Mutating a minibinder against molybdopterin synthase

Our target was the catalytic subunit of molybdopterin synthase from Gammaproteobacteria.

Target sequence: MMSTRINCQVQHDDFDVAAVYQTLQQTPLCGAVVLFVGLVRQQFDGQLQALELEHYPQMTEKAMRKIAQEACERFDIHALEVIHRVGVLAPQDQIVLVGAAAPHRSDAFAAAQFLMDFLKNQVPIWKKVHVLEQGAPQAQWVDIKQSDIQAAARWQFQTT

Starting binder sequence: QESEESIKKIMEKLLSNEEIRKELIEFLKEMKKRSSNEEIKEEIEEIIIELEKNNIEKAASLILKMSRHNQNFVLAFFAVHQ

This is the structural model for those sequences.
């Protein structure tokens, strides 16, 4: 009797955090909801003009759904919302929402962290930073951080 | 060691399918476009070349030697196609 609801979306438009919260709140038999929202953080001494995100259509969504399904297998989650934006985002714009509804808070927290750790390095989303260098715009594709790789590894380390 | 060999066999099985092989080539081309590192671009191009030659075992071996970041994306490709 496990009717876990999973919603995964990749979209250009912003998302409404309050609306997502209300959907999660209505999940039966849950005592906890955890929401994580990732934002574009100003960087490069204030010279970041935009973070541009690109995905590989259909494959990115499928990869997100597989990771979300794994979270539901590992943790007691009754509903999960994952929304990732793509396109050109400005500092302070919302990037990603992960929401989990669970009977107990430990599972809700763990699922949200598990999803974020894996989204950053196992779901194909490419990042390009647009920066002003001495007043001139430049853009560069960004490599995944080593710390993000290590964070995801703690969930997979049983195979080593 | 055994999980790596198991992954290699899964890749080889999936890549024996011509349509999956063509789809991986297209994905690799898009990955190559989104890299600022010439060594990574050469790494990806070598895999594309072997796939185009239908050298499936060599392509799978090269994928296992990729930098971790790009290897994770390629493994996600295979996971989605399983």
């Amino acid at each position: 009797m496990m009717s876990t609801r999973i919603n995964c979306q990749v979209q250009h438009d912003d998302f409404d955090v309050a609306a997502v919260y209300q959907t999660l709140q209505q999940t039966p038999l849950c005592g906890a909801v955890v929401l994580f929202v990732g934002l574009v953080r100003q960087q490069f001494d204030g010279q970041l003009q935009a973070l541009e995100l690109e995905h590989y259509p259909q494959m990115t969504e499928k990869a997100m759904r597989k990771i979300a399904q794994e979270a539901c297998e590992r943790f007691d989650i009754h509903a999960l919302e994952v929304i990732h934006r793509v396109g050109v985002l400005a500092p302070q714009d919302q990037i990603v929402l992960v929401g989990a509804a669970a009977p107990h808070r430990s599972d809700a927290f763990a699922a949200a962290q598990f999803l974020m750790d894996f989204l950053k390095n196992q779901v194909p989303i490419w990042k390009k930073v647009h920066v002003l260098e001495q007043g001139a715009p430049q853009a560069q594709w960004v490599d995944i951080k080593q710390s993000d790789i290590q964070a995801a590894a703690r969930w997979q380390f049983q195979t080593t | 060691q055994e999980s790596e060999e198991s992954i290699k066999k899964i890749m080889e099985k999936l890549l024996s399918n011509e349509e999956i092989r063509k789809e991986l080539i297209e994905f690799l081309k898009e990955m190559k476009k989104r890299s600022s590192n010439e060594e990574i671009k050469e790494e990806i191009e070598e895999i594309i070349i072997e796939l185009e030659k239908n050298n499936i075992e060599k392509a799978a071996s090269l994928i296992l030697k990729m930098s971790r970041h790009n290897q994770n994306f390629v493994l996600a490709f295979f996971a989605v196609h399983q």

Every structure here, and every gain, loss or tie, was computed rather than measured.

The first design changed the binder's E to Y at position 23, M to H at 31, R to Y at 34 and R to Q at 68. It was predicted to bind far less strongly than its parent, the starting binder. R34 had formed a salt bridge with target E54 and lain against target W126 and W141. Tyrosine cannot supply that charge, but without a reliable placement the cause stayed open.

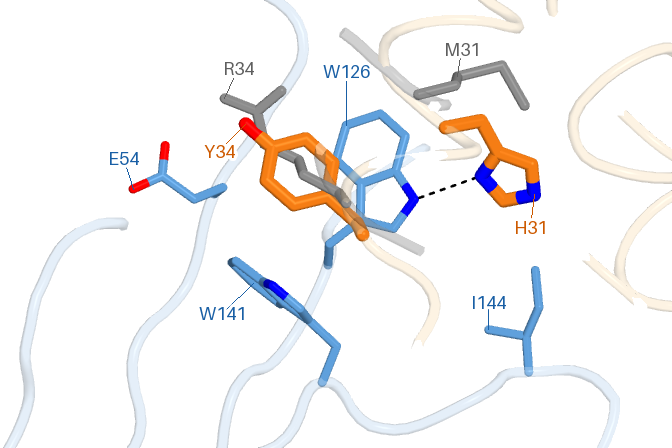
R to Y at position 34 and M to H at 31 near target E54, W126 and W141, with old side chains gray, new ones orange and target residues blue. Dashes in these pictures mark polar contacts in a single prediction; a bond that most other predictions lack is treated as absent in the text.

Next came H to F at position 69 and V to F at 80. The modelled interface was worse than the parent's. F69 still met target I144, while F80 kept target K62 and traded A63 for Q58 and M59. Binder F27 and F73 each lost a neighbor, so the added bulk may have disturbed their seating.

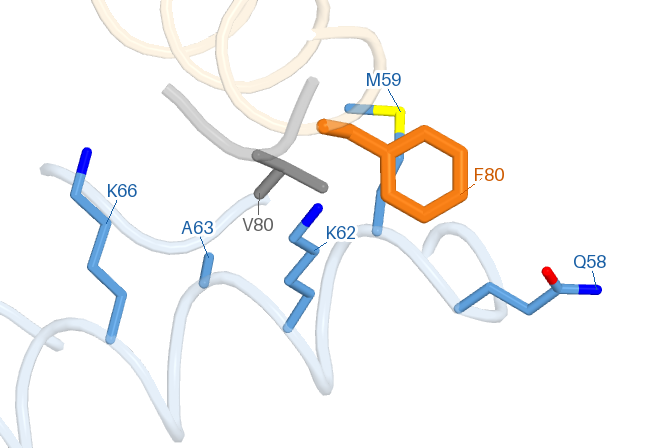
V to F at position 80 beside target Q58, M59, K62 and A63.

Against the parent, F to M at position 27 with F to Y at 73 was predicted to leave a far poorer binder. M27 no longer reached target W126. Y73 gained hydrogen bonds to the target backbone at V123 and I125 but lost N121. Burying a hydroxyl means stripping away its water, so new hydrogen bonds need not be a net gain.

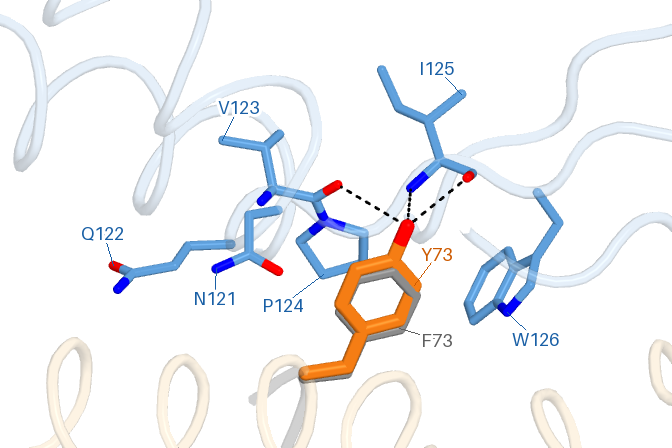
F to Y at position 73 among target residues N121 through W126.

For S to T at position 35, S to D at 36, I to V at 63 and A to M at 79, the predicted binding outlook was positive. D36 lay against target W141 and hydrogen-bonded to its backbone, while the longer, nonpolar M79 reached target A63 and I67. T35 only grazed the target, and V63 had no lasting contact. The binder shifted, bringing its F73 onto target I125 and its A76 onto target P124. No mutation could take sole credit, and all four went into the new parent.

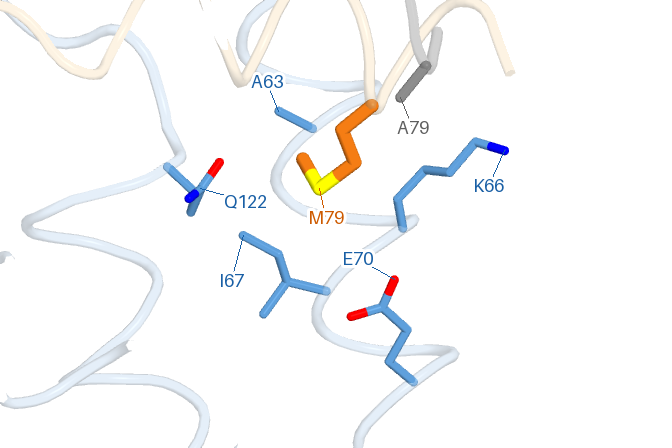
A to M at position 79 near target A63, K66 and I67.

With K to E at position 33 and F to L at 77, predicted affinity was badly compromised. E33 lost a faint contact with target W141, and L77 still met target M59. The contacts hardly explained so large a drop, though an aromatic ring may suit methionine's sulfur better than leucine does.

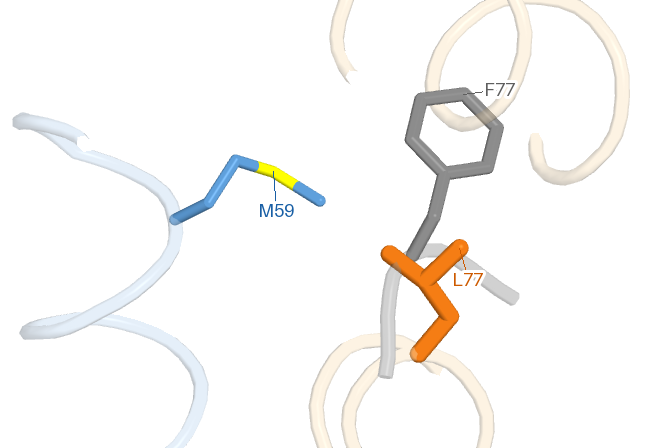
F to L at position 77 beside target M59.

The mutant with E to R at position 26, F to M at 27, V to I at 80 and Q to N at 82 was expected to bind less avidly than the parent. I80 added target M59, while R26 and N82 stayed peripheral. M27, however, lost target P124 and W126, again suggesting that a flexible chain covered this patch less well than a ring.

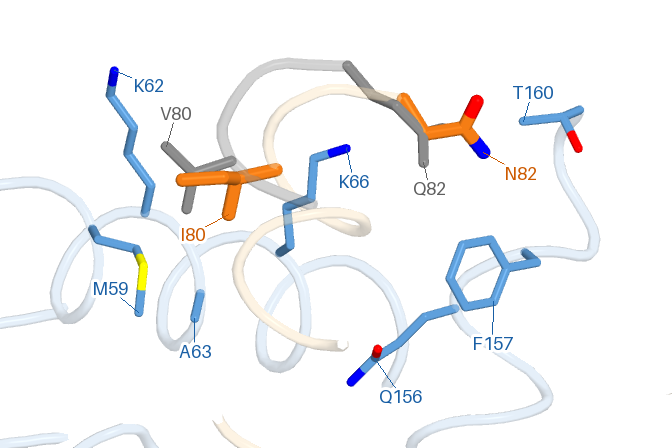
V to I at position 80 and Q to N at 82 near target M59, K62, K66 and F157.

The variant with E to D at position 26, N to Q at 72, A to D at 76 and V to P at 80 was predicted to bind far less strongly. No dependable complex emerged. A76 had nestled against target Q122 and P124, where a charge might fit poorly, and proline may have distorted the binder helix facing target K62 and A63.

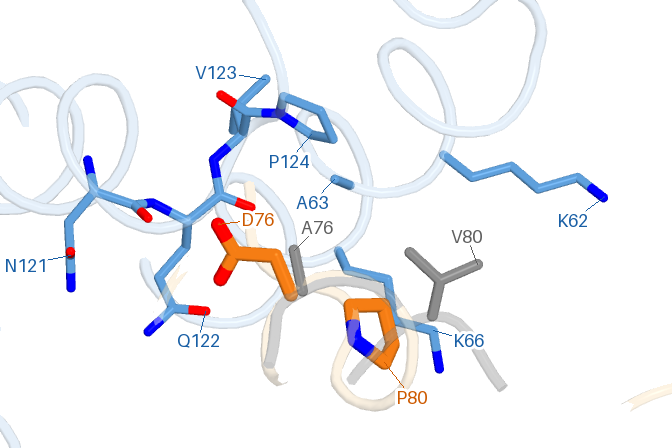
V to P at position 80 and A to D at 76, overlaid on the parent's pose near target K62, A63, Q122 and P124.

Then came F to R at position 27, R to Y at 34, R to K at 68 and H to F at 69. The computed interface was much worse than the parent's, and its geometry was uncertain. F27 had covered target Y56, M59, P124 and W126, a largely nonpolar patch that probably disfavored a charge.

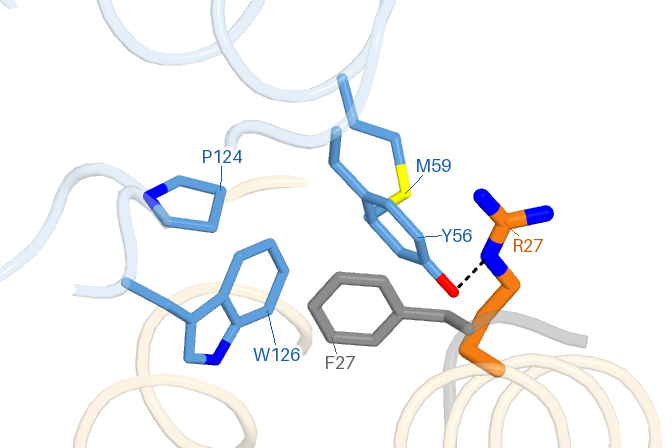
F to R at position 27 with target Y56, M59, P124 and W126.

Changing F to T at position 27, R to I at 34, N to L at 72 and V to Q at 80 was predicted to leave a far poorer binder. It could not be placed reliably. N72 had touched target I149, but losing both the ring at 27 and the charge facing target E54 was another plausible cause.

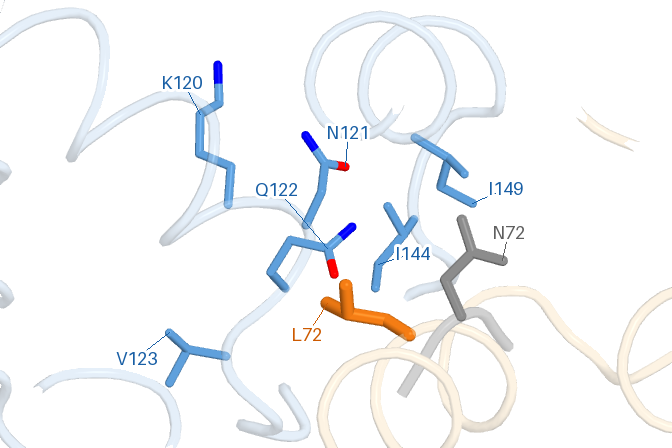
N to L at position 72 near target N121, Q122, I144 and I149.

For E to A at position 30, R to H at 34, D to E at 36 and Q to L at 82, the predicted outlook was about neutral, and the parent stayed. A30 still touched target Y56, and L82 remained marginal. H34 hydrogen-bonded to target E54 and kept both tryptophans, while E36 held the target's W141 backbone. The replacements apparently did much the same jobs.

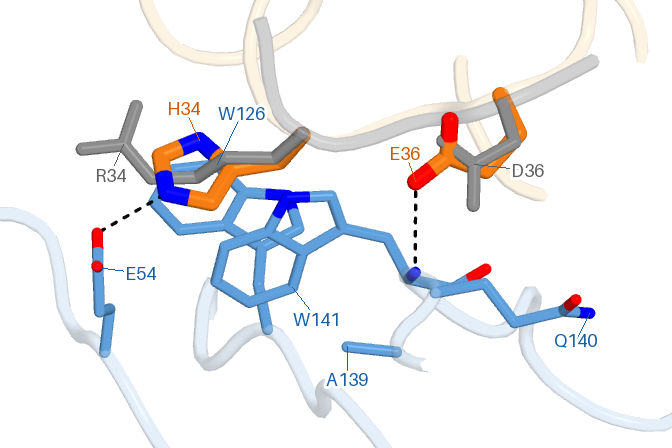
R to H at position 34 and D to E at 36 with target E54, W126, Q140 and W141.

With M to L at position 79 and V to W at 80, computed affinity was compromised. Branched L79 lost methionine's hold on target A63 and I67. W80 met target M59 and K62 but left A63, as phenylalanine had, hinting that large rings fit poorly here.

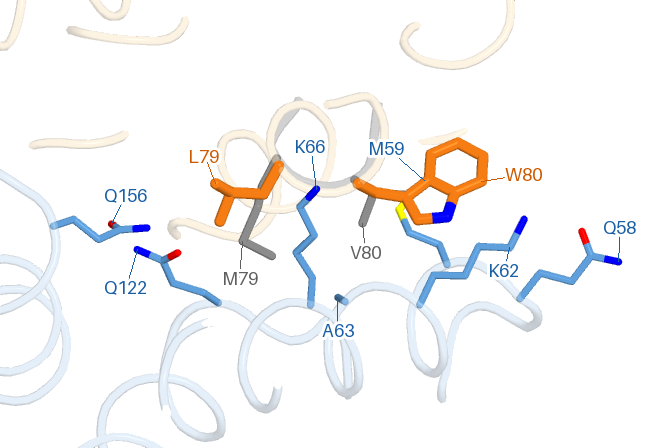
M to L at position 79 and V to W at 80 near target M59, K62, A63 and K66.

The mutant with K to F at position 33 and T to W at 35 was expected to bind far less avidly than the parent. F33 merely brushed target W141. W35 rested on target D143, but the binder moved, its F73 leaving target N121 and its A76 leaving target P124. The extra bulk may have displaced it.

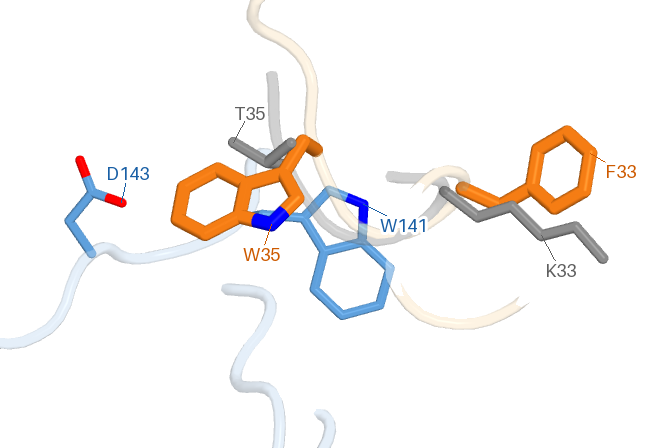
T to W at position 35 and K to F at 33 beside target W141 and D143.

The variant with L to G at position 75 and F to R at 77 was predicted to bind far less strongly, with no trustworthy arrangement. L75 had skimmed target Q122, and F77 had leaned on target M59. Glycine tends to loosen helices, and arginine put a charge at a nonpolar contact, so either could have been responsible.

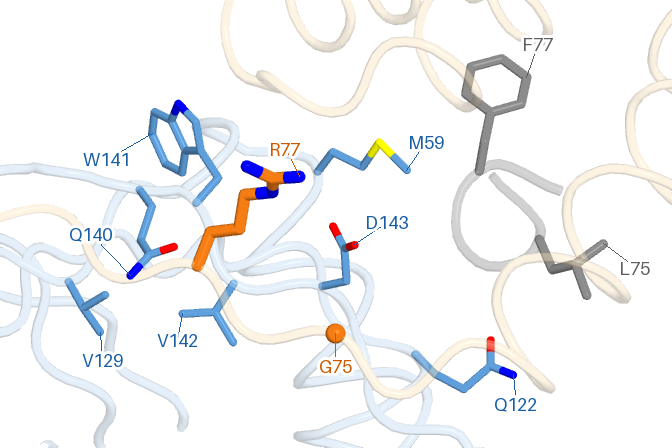
F to R at position 77 and L to G at 75, overlaid on the parent's pose with target M59, Q122 and W141.

For R to Q at position 34 and D to N at 36, the modelled interface was worse than the parent's. Q34 kept the target's tryptophans and hydrogen-bonded to its E54, but N36 lost the bond to the target's W141 backbone. Since the histidine design had managed without a salt bridge, that backbone bond may have made the difference.

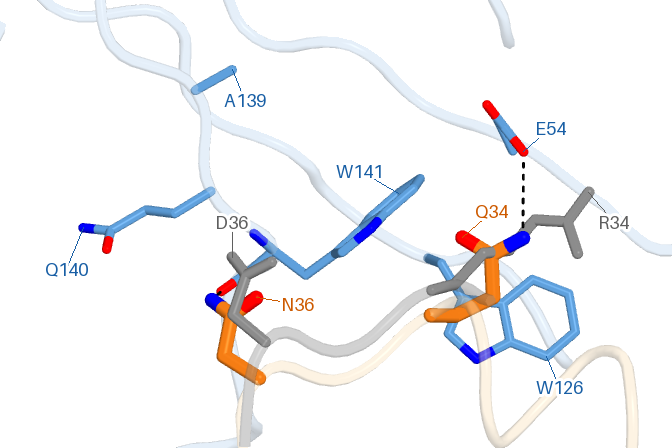
R to Q at position 34 and D to N at 36 with target E54, W126 and W141.

Against the parent, F to Y at position 27 with R to W at 68 was predicted to give a better binder. Y27 lost target P124 but kept a ring against Y56, M59 and W126. Where R68 had only grazed target Q146, W68 spread along target D143, I144 and K145. Binder T35 and I40 also engaged target D143, and the backbone of binder N72 bonded to target W155, although M79 left target A63 and I67. The broader contact plausibly helped, but neither mutation was tested alone. Both went into the new parent.

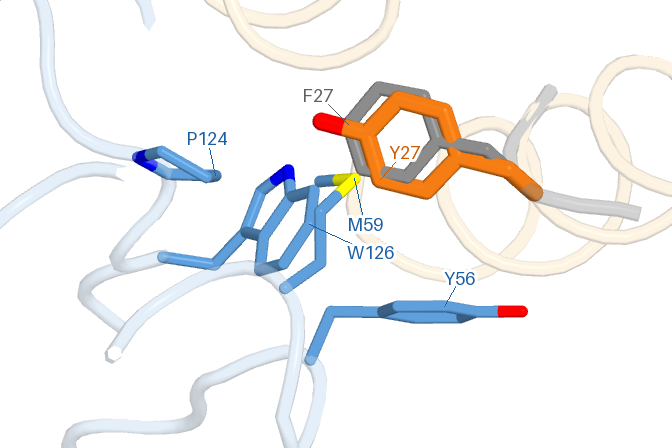
F to Y at position 27 with target Y56, M59, P124 and W126.

With E to Q at position 26 and R to N at 34, predicted affinity fell sharply. Position 26 stayed at the fringe of target Y56. N34 still touched target W126 and W141 but made no bond to E54, probably being too short to reach it as arginine, histidine and glutamine had.

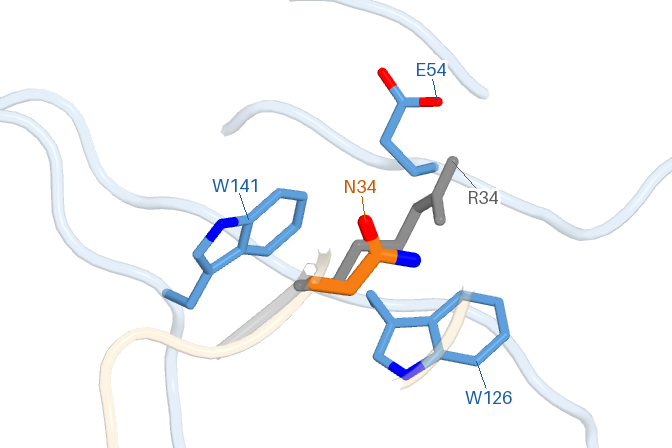
R to N at position 34 with target E54, W126 and W141.

The mutant with Y to I at position 27, D to Y at 36, H to F at 69 and M to P at 79 was expected to bind far less avidly than the parent. Its placement was unresolved. In this parent, H69 had hydrogen-bonded to the target's I144 backbone, which a phenylalanine side chain cannot do. M79 had met target K66, W155, Q156 and F157, and proline probably cost both reach and helix stability.

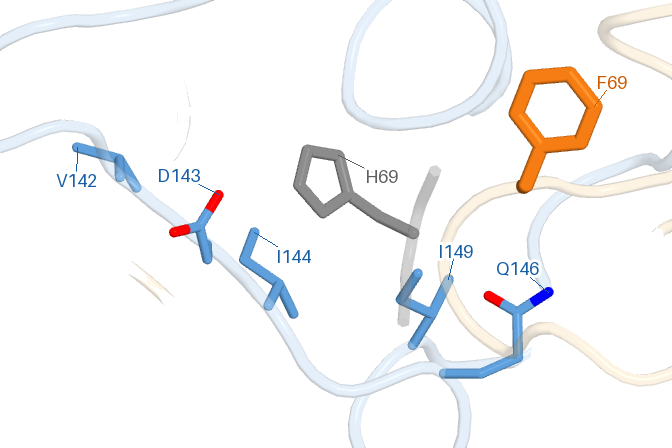
H to F at position 69, overlaid on the parent's pose near target D143, I144 and Q146.

The variant with I to F at position 7 and Q to R at 71 was predicted to bind less strongly. I7 had rested on target F157, and Q71 had hydrogen-bonded to target Q146. Neither larger replacement held a contact, and binder I10 also left target F157, suggesting that the target's tail had come loose.

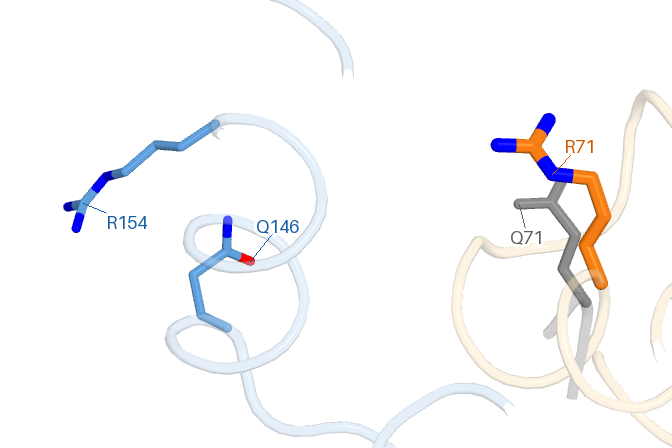
Q to R at position 71 near target Q146 and R154.

The best design therefore carried T35, D36, V63 and M79, together with Y27 and W68. It was predicted to bind far better than the starting binder, with a confidently modelled interface.

Final binder sequence: QESEESIKKIMEKLLSNEEIRKELIEYLKEMKKRTDNEEIKEEIEEIIIELEKNNIEKAASLVLKMSWHNQNFVLAFFMVHQ

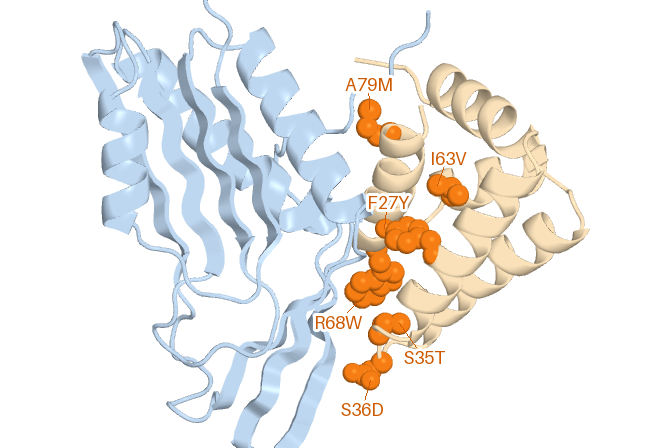
The final complex, with the target pale blue, the binder pale orange and side chains that differ from the start as orange spheres.

So what did this target want? The predictions favored aromatic rings at binder positions 27, 73 and 77, covering the patch around target Y56, M59, P124 and W126. They favored a residue at 34 able to bond to target E54 while lying against the tryptophans, such as arginine or perhaps histidine, and an acid at 36 for the target's W141 backbone. Binder W68, H69 and Q71 supplied a broad ring and hydrogen bonds along target D143 to Q146, while nonpolar I7 and M79 met target F157, and compact V80 suited target K62 and A63. Because mutations always came in groups, the warnings were inferences too: the predictions went against losing those rings or polar anchors, adding bulky rings at 35 or 80, placing charges on nonpolar contacts, and putting proline or glycine in the binder's last helix.